The target, a YlbF family regulator, has the sequence: MEMSDRDRIFERASEVGRLISQTAEYSYLRSAMRDIDGDEEARTRLDSIRELQEKLIGFLEREEEPPEDLRSELGRLSEEMQTSMRYQSLISAQANFDKLMERVHQSIAEGVKTGEQSRIILPT

The starting binder, a nanobody (VHH), has the sequence: QVQLQESGGGLVQPGGSLRLSCSASGSISSMHFVGWYRQALGKQRELVANISSDDRIFYIDSVKGRFTISRDNAKNMVYLQMNSLKPEDTAVYFCNAIKRGYFAPGLALFYWGQGTQVTVSS

Folding the sequences together gives this model.
Amino acid sequence: MEMSDRDRIFERASEVGRLISQTAEYSYLRSAMRDIDGDEEARTRLDSIRELQEKLIGFLEREEEPPEDLRSELGRLSEEMQTSMRYQSLISAQANFDKLMERVHQSIAEGVKTGEQSRIILPT
Amino acid sequence: QVQLQESGGGLVQPGGSLRLSCSASGSISSMHFVGWYRQALGKQRELVANISSDDRIFYIDSVKGRFTISRDNAKNMVYLQMNSLKPEDTAVYFCNAIKRGYFAPGLALFYWGQGTQVTVSS
Repeated sequence: MEMSDRDRIFERASEVGRLISQTAEYSYLRSAMRDIDGDEEARTRLDSIRELQEKLIGFLEREEEPPEDLRSELGRLSEEMQTSMRYQSLISAQANFDKLMERVHQSIAEGVKTGEQSRIILPT
Repeated sequence: QVQLQESGGGLVQPGGSLRLSCSASGSISSMHFVGWYRQALGKQRELVANISSDDRIFYIDSVKGRFTISRDNAKNMVYLQMNSLKPEDTAVYFCNAIKRGYFAPGLALFYWGQGTQVTVSS
């Protein structure tokens, strides 16, 4: 079975995904989430925070002022998160995982740039 | 872990100008949104101005034409030029940055500065 260049790109991307899933950063993120999922109150509160965040972000994306009640409720829940060890662990794990993902994105961008230069230099 | 630090607040007469600065300890260019919020005494924090990652800019109606938000990604700085200041603009002004998670189950990360006081009084 012959693979096109596009097919090869997607195969490599899938391999990168599998490697990411094996990192300590991903493992810690999954562990922090599992700890929250084991507590119905914590899980419900996290889901509420996610929903409110997505609503707020939606207003920003549409270039609209978020409603006062949305801002107030997200502020209240965010304050509660600051005093929770579980949420602080999740926030920390998320931040570290996001750093890893930024490095992956940067490496892809550098690879594209390098490949453009190599294509010009390597006619063989 | 991005830390935001505001500066440039102060006391100014009505009609005056101030320029707020926000220094970030990390990359501003990787944020999905950067902006300014304000909180007047006894009121909820409100959006003032926002820049999306694709440089779309939003202002609330009460500041349009008077305030200008900008950023310098190379210096990791966000600015708010405030002209024609009114007593109603008196508040603590907060720099904000928002970064979305790459995929589930992540939260969006909201970063806030400590705030800088702006007082517009005769």

The site is largely helical. Binder CDR3 lies against nonpolar target residues such as L46, L56 and F97, among polar ones such as R50, Q94 and D98. CDR1 meets target I57, L60 and E61, while CDR2 and the framework face the acidic loop E63–E65. Numbering is sequential along each chain and follows no antibody scheme.

All structures and effects on binding described here are computed, not measured. Each mutant is made from, and compared with, the template, meaning the best design so far. Edits always name binder residues.

## Mutant 1: I98P, G101Y, Y102F, F103I

These edits fall in CDR3, where I98 rests on target I57, G101 grazes target Q94 and D98, Y102 lies against target D98, M101 and E102, and F103 meets target F97. The mutant scores far below the template. It cannot be placed reliably on the target, so its contacts are unknown. An altered loop shape is possible, but no single edit can be blamed.

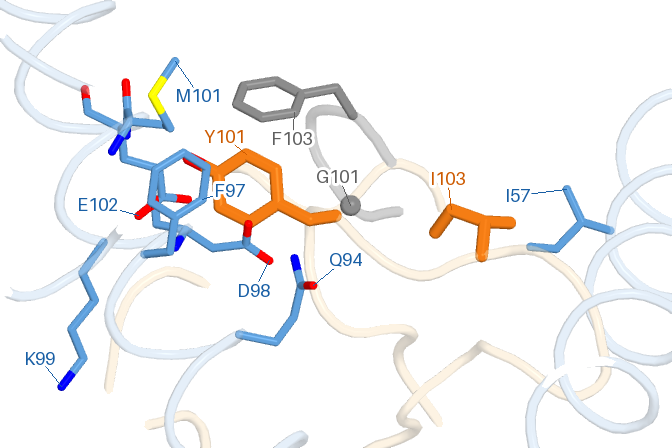
G101Y and F103I, overlaid on the template's pose near target Q94, F97 and D98, with old side chains gray, new ones orange and target residues blue. Each close-up shows one of several predicted models, with close polar atoms joined by dashes; the text follows the consensus of the predictions, so the two can differ.

## Mutant 2: F33G

F33G removes the CDR1 ring that covers target I57, L60 and E61. The result is expected to be a much weaker binder. Glycine makes no lasting contact, and although binder N50 and F58 settle against target L60, binder R45 loses its backbone hydrogen bond to target R71. The ring probably supplies nonpolar cover that its neighbors cannot replace.

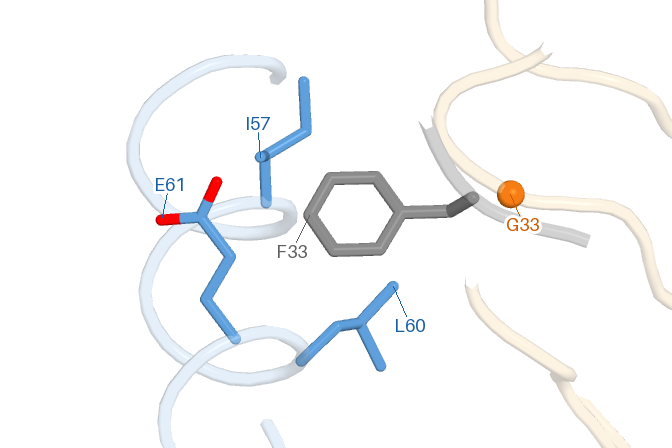
F33G beside target I57, L60 and E61.

## Mutant 3: N50L, F58K

In CDR2, N50 only brushes target L60, while F58 lies along target E63, E64 and E65. Editing both is predicted to be harmful. L50 sits against target L60, but K58 retains only E63 and forms no salt bridge. Binder R56 also loses its hydrogen bond to the target E61 backbone. Despite its acidity, this loop may prefer a nonpolar partner, though neither edit is tested alone.

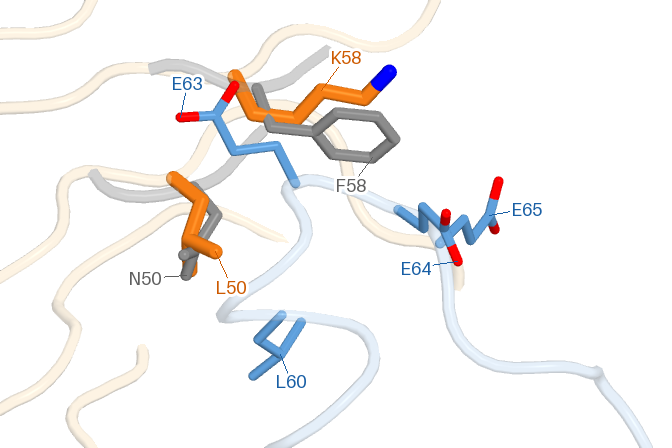
F58K and N50L with target L60, E63, E64 and E65.

## Mutant 4: P105R

P105R replaces a CDR3 proline that leans on target R50 and hydrogen-bonds to it through the backbone. The edit is favored by the calculation and enters the template. R105 keeps that bond, reaches target M33 and forms a salt bridge with target D37, while binder Y102 gains a backbone hydrogen bond to target D98. These gains appear to outweigh placing a positive charge near R50.

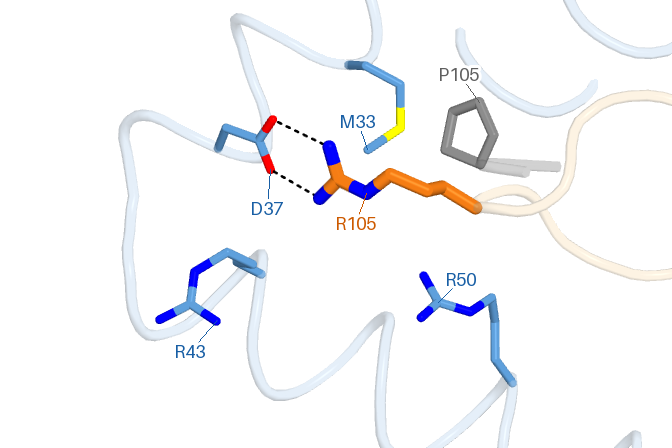
P105R among target M33, D37, R43 and R50.

## Mutant 5: F33S

F33S puts a small polar residue in place of the ring over target I57, L60 and E61. The mutant scores below the template. Serine finds no stable partner, and a new hydrogen bond from binder H32 to target E61 does not make up the difference. As with glycine, lost nonpolar bulk is the likely cause.

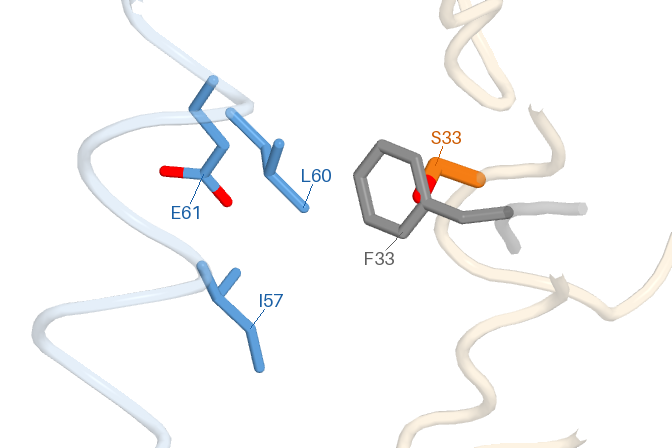
F33S beside target I57, L60 and E61.

## Mutant 6: G101S, L109H

In CDR3, G101 scarcely reaches target D98, and L109 rests on target A95. With both edits, the design is expected to be a stronger binder and becomes the template. S101 and H109 each hydrogen-bond to target D98, and H109 also lies against target Q94 and A95. Supplying donors to the carboxylate plausibly explains the gain, although the credit cannot be divided.

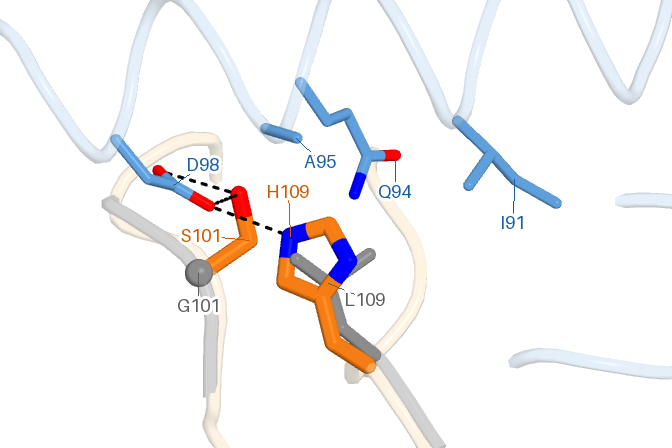
L109H and G101S with target Q94, A95 and D98.

## Mutant 7: S52K

S52K lengthens a CDR2 residue that has no consistent target contact. It is predicted to be harmless but brings no gain, and the template stands. K52 forms a salt bridge with target E63 and a hydrogen bond to the target E61 backbone. Meanwhile, binder R56 loses its bond to that backbone and binder R100 its salt bridge with E61, so the changes seem to cancel.

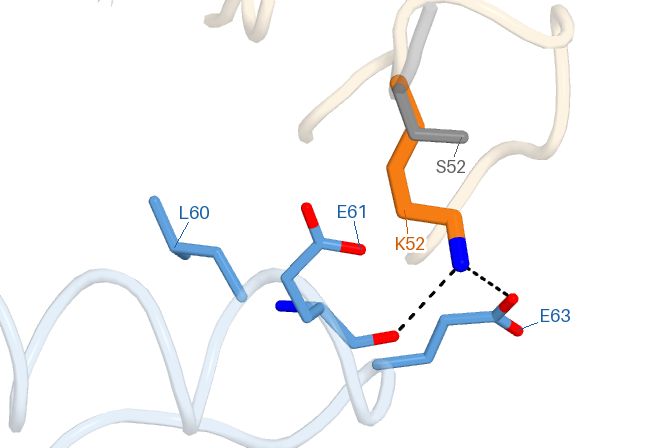
S52K near target L60, E61 and E63.

## Mutant 8: I57R, F110L

Binder I57, in CDR2, grazes target E63, and F110, in CDR3, sits against target Q53 and L56. The mutant scores about level with the template and is not kept. R57 remains at the margin of E63, while L110 retains Q53 but not L56. Position 110 appears to tolerate a smaller nonpolar residue, at least in this pairing.

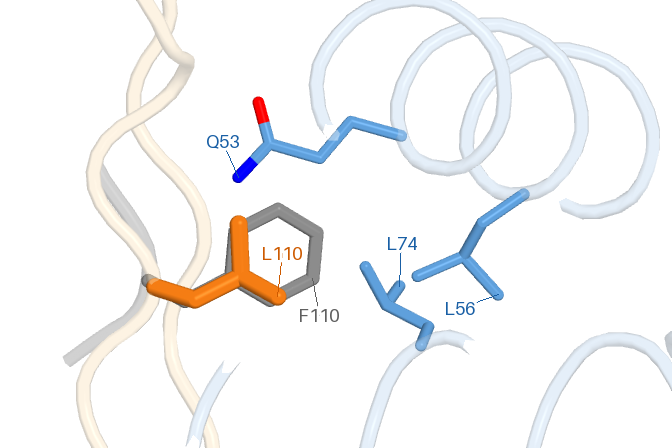
F110L with target Q53, L56 and L74.

## Mutant 9: F103I, L107F

In CDR3, F103 now touches target L29 and M33. L107 nestles among target L46, I49, R50, Q53 and M81, with a backbone hydrogen bond to target Q94. The pair of edits is disfavored by the calculation. F107 keeps that bond but exchanges I49, Q53 and M81 for target L90, I91 and Q94, while I103 leaves M33 for target Q94 and F97. Leucine may fit the recess better than a rigid ring, though the edits are not separated.

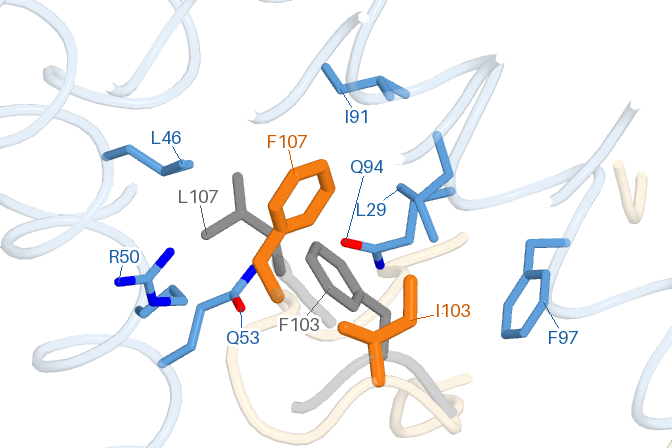
L107F and F103I amid target L29, L46, R50, Q53, I91, Q94 and F97.

## Mutant 10: I57L, S101G, Y102W, R105D

Binder I57 skims target E63, and S101 hydrogen-bonds to target D98. Y102 lies against target F97, D98, M101 and H105, and R105 engages target M33, D37 and R50. The combination is expected to be a weaker binder. L57 stays peripheral, G101 loses the hydrogen bond, and W102 no longer reaches H105. D105 keeps only the backbone bond to R50. The lost polar links to D37 and D98 are likely contributors.

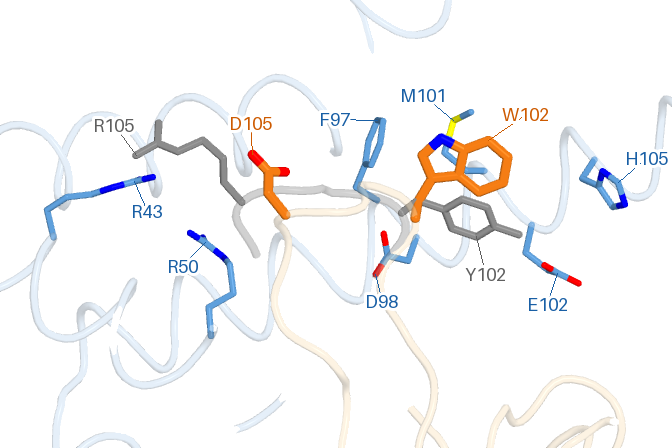
Y102W and R105D with target R50, F97, D98, M101 and H105.

## Mutant 11: Y102T

Y102T removes the CDR3 ring that spans target F97, D98, M101 and H105. The edit is predicted to be harmful. Threonine preserves the backbone hydrogen bond to D98 and also bonds to it through the side chain, but gives up the ring's packing. Broad surface contact seems to matter more here than added hydrogen bonding.

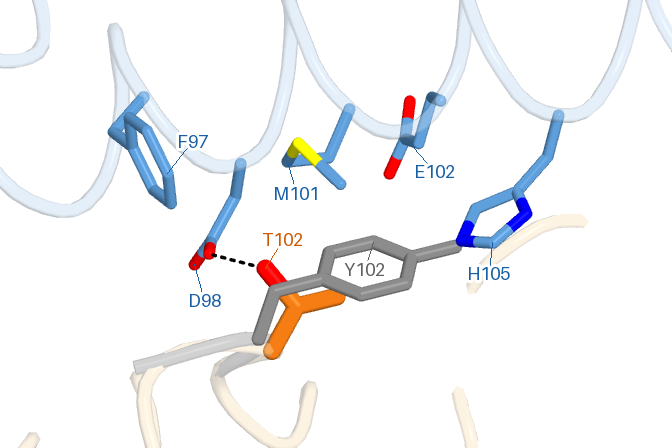
Y102T beside target F97, D98, M101 and H105.

## Mutant 12: S101G, F103S, R105P, H109L

Binder S101 and H109 hydrogen-bond to target D98, F103 touches target L29 and M33, and R105 pairs with target D37. The mutant is strongly disfavored by the calculation. Those links to D98 and D37 disappear, and S103 has no settled contact. Apart from F103S, the edits restore starting residues, so undoing the earlier gains probably explains much of the drop.

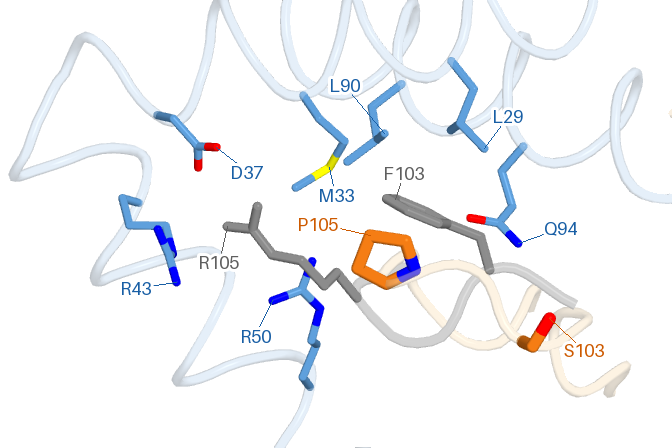
R105P and F103S with target L29, M33, D37 and R50.

## Mutant 13: K99R

K99R alters a CDR3 lysine that lies against target E102 and forms a salt bridge with it. The calculation shows no clear preference, and lysine stays in the template. Arginine preserves the salt bridge, which suggests that either positive side chain serves here.

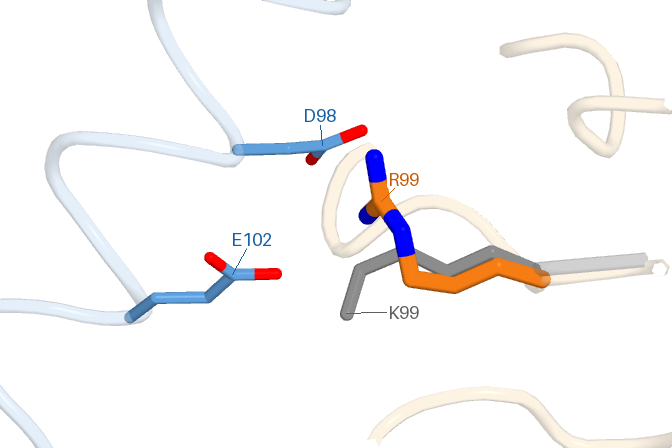
K99R near target D98 and E102.

## Mutant 14: H32N, F103A, A104P, H109Y

H32, in CDR1, has no regular partner. In CDR3, F103 touches target L29 and M33, A104 brushes target R50, and H109 meets target Q94 and A95 while bonding to target D98. The mutant scores above the template and replaces it.

Y109 hydrogen-bonds to target Q94, D98 and the A95 backbone, and A103 fits against target L29, Q94 and F97. P104 makes only glancing contact, and N32 none that persists. The tyrosine's polar network is a plausible source of the gain, but no edit is isolated.

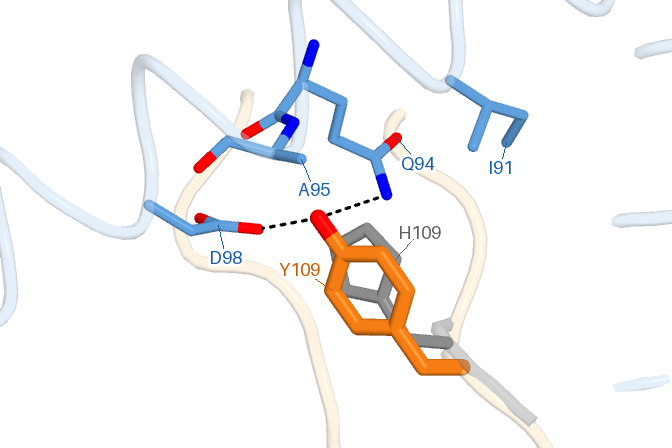
H109Y with target I91, Q94, A95 and D98.

## Mutant 15: F58L, I98V

F58, in CDR2, lies along target E63, E64 and E65, and I98, in CDR3, rests on target I57. Shrinking both is predicted to be harmless, with no advantage, so the template is unchanged. L58 still meets E63 and E64, and V98 still meets I57. Smaller nonpolar residues apparently preserve enough of the packing.

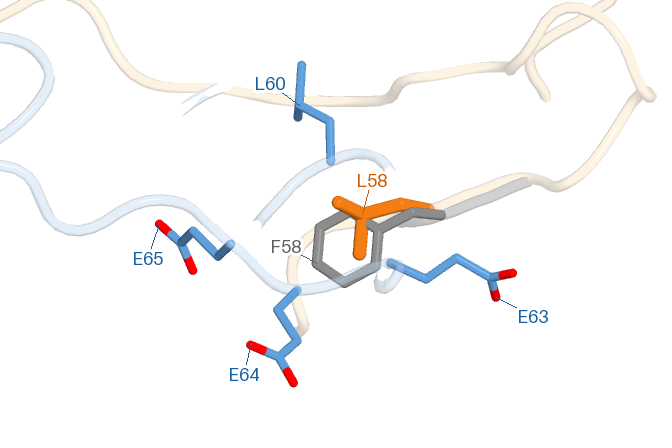
F58L beside target L60, E63, E64 and E65.

## Mutant 16: N50Y, S101T, A103P, Y109L

Binder N50 grazes target L60, and A103 sits against target L29, Q94 and F97. S101 hydrogen-bonds to target D98, and Y109 to target Q94, A95 and D98. This mutant is expected to be a much weaker binder. Y50 gains a hydrogen bond to the L60 backbone, but T101 and L109 form none, and P103 only skims F97. Binder L107 also slips from target I49 and R50. Lost hydrogen bonds around D98 and a loop reshaped by proline could both contribute.

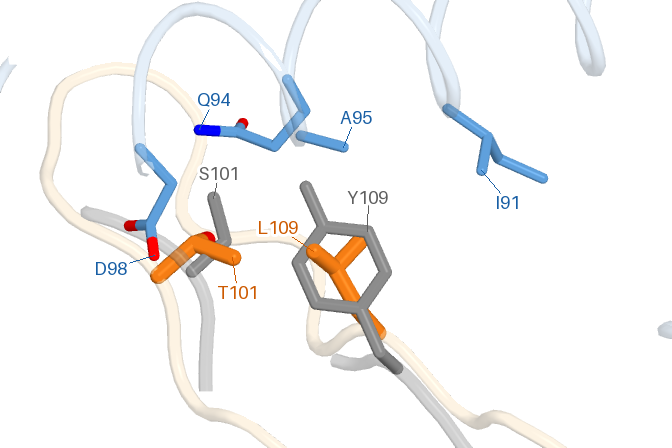
Y109L and S101T with target Q94, A95 and D98.

## The resulting design

The best design overall is mutant 14, which carries H32N, G101S, F103A, A104P, P105R and L109Y relative to the start. It scores far above the starting binder, and its interface is predicted with confidence.

Its sequence is: QVQLQESGGGLVQPGGSLRLSCSASGSISSMNFVGWYRQALGKQRELVANISSDDRIFYIDSVKGRFTISRDNAKNMVYLQMNSLKPEDTAVYFCNAIKRSYAPRGLAYFYWGQGTQVTVSS

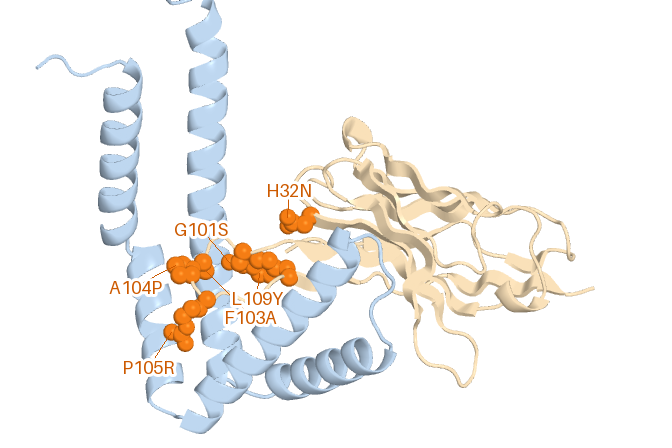
The final complex, with the target pale blue, the binder pale orange and side chains that differ from the start as orange spheres.

The predictions favor a binder whose CDR3 supplies partners for the target's acidic helical residues. Arginine at 105 reaches target D37, either lysine or arginine at 99 pairs with target E102, and serine at 101 and tyrosine at 109 hydrogen-bond to target D98. Binder R100 bridges target E54 and E61, though no edit tests it.

They also favor broad packing, with phenylalanine at 33 over target I57 and L60, tyrosine at 102 against target M101 and H105, and probably leucine at 107 among target L46, I49 and M81. Single edits support the choices at 33, 102 and 105, whereas those at 101, 107 and 109 rest on combinations. Binder positions 58, 98 and 110 appear to accept somewhat smaller nonpolar residues, and 103 can be alanine in the final loop.

The changes to avoid, by the same predictions, are small residues at 33 or 102, and combinations that remove the partners of target D37 or D98. Proline needs judging by position, since it appears in strongly disfavored mutants at 98 and 103 but in the best design at 104. Simply adding positive charge near the target's E63–E65 loop brings no predicted gain in any mutant tried.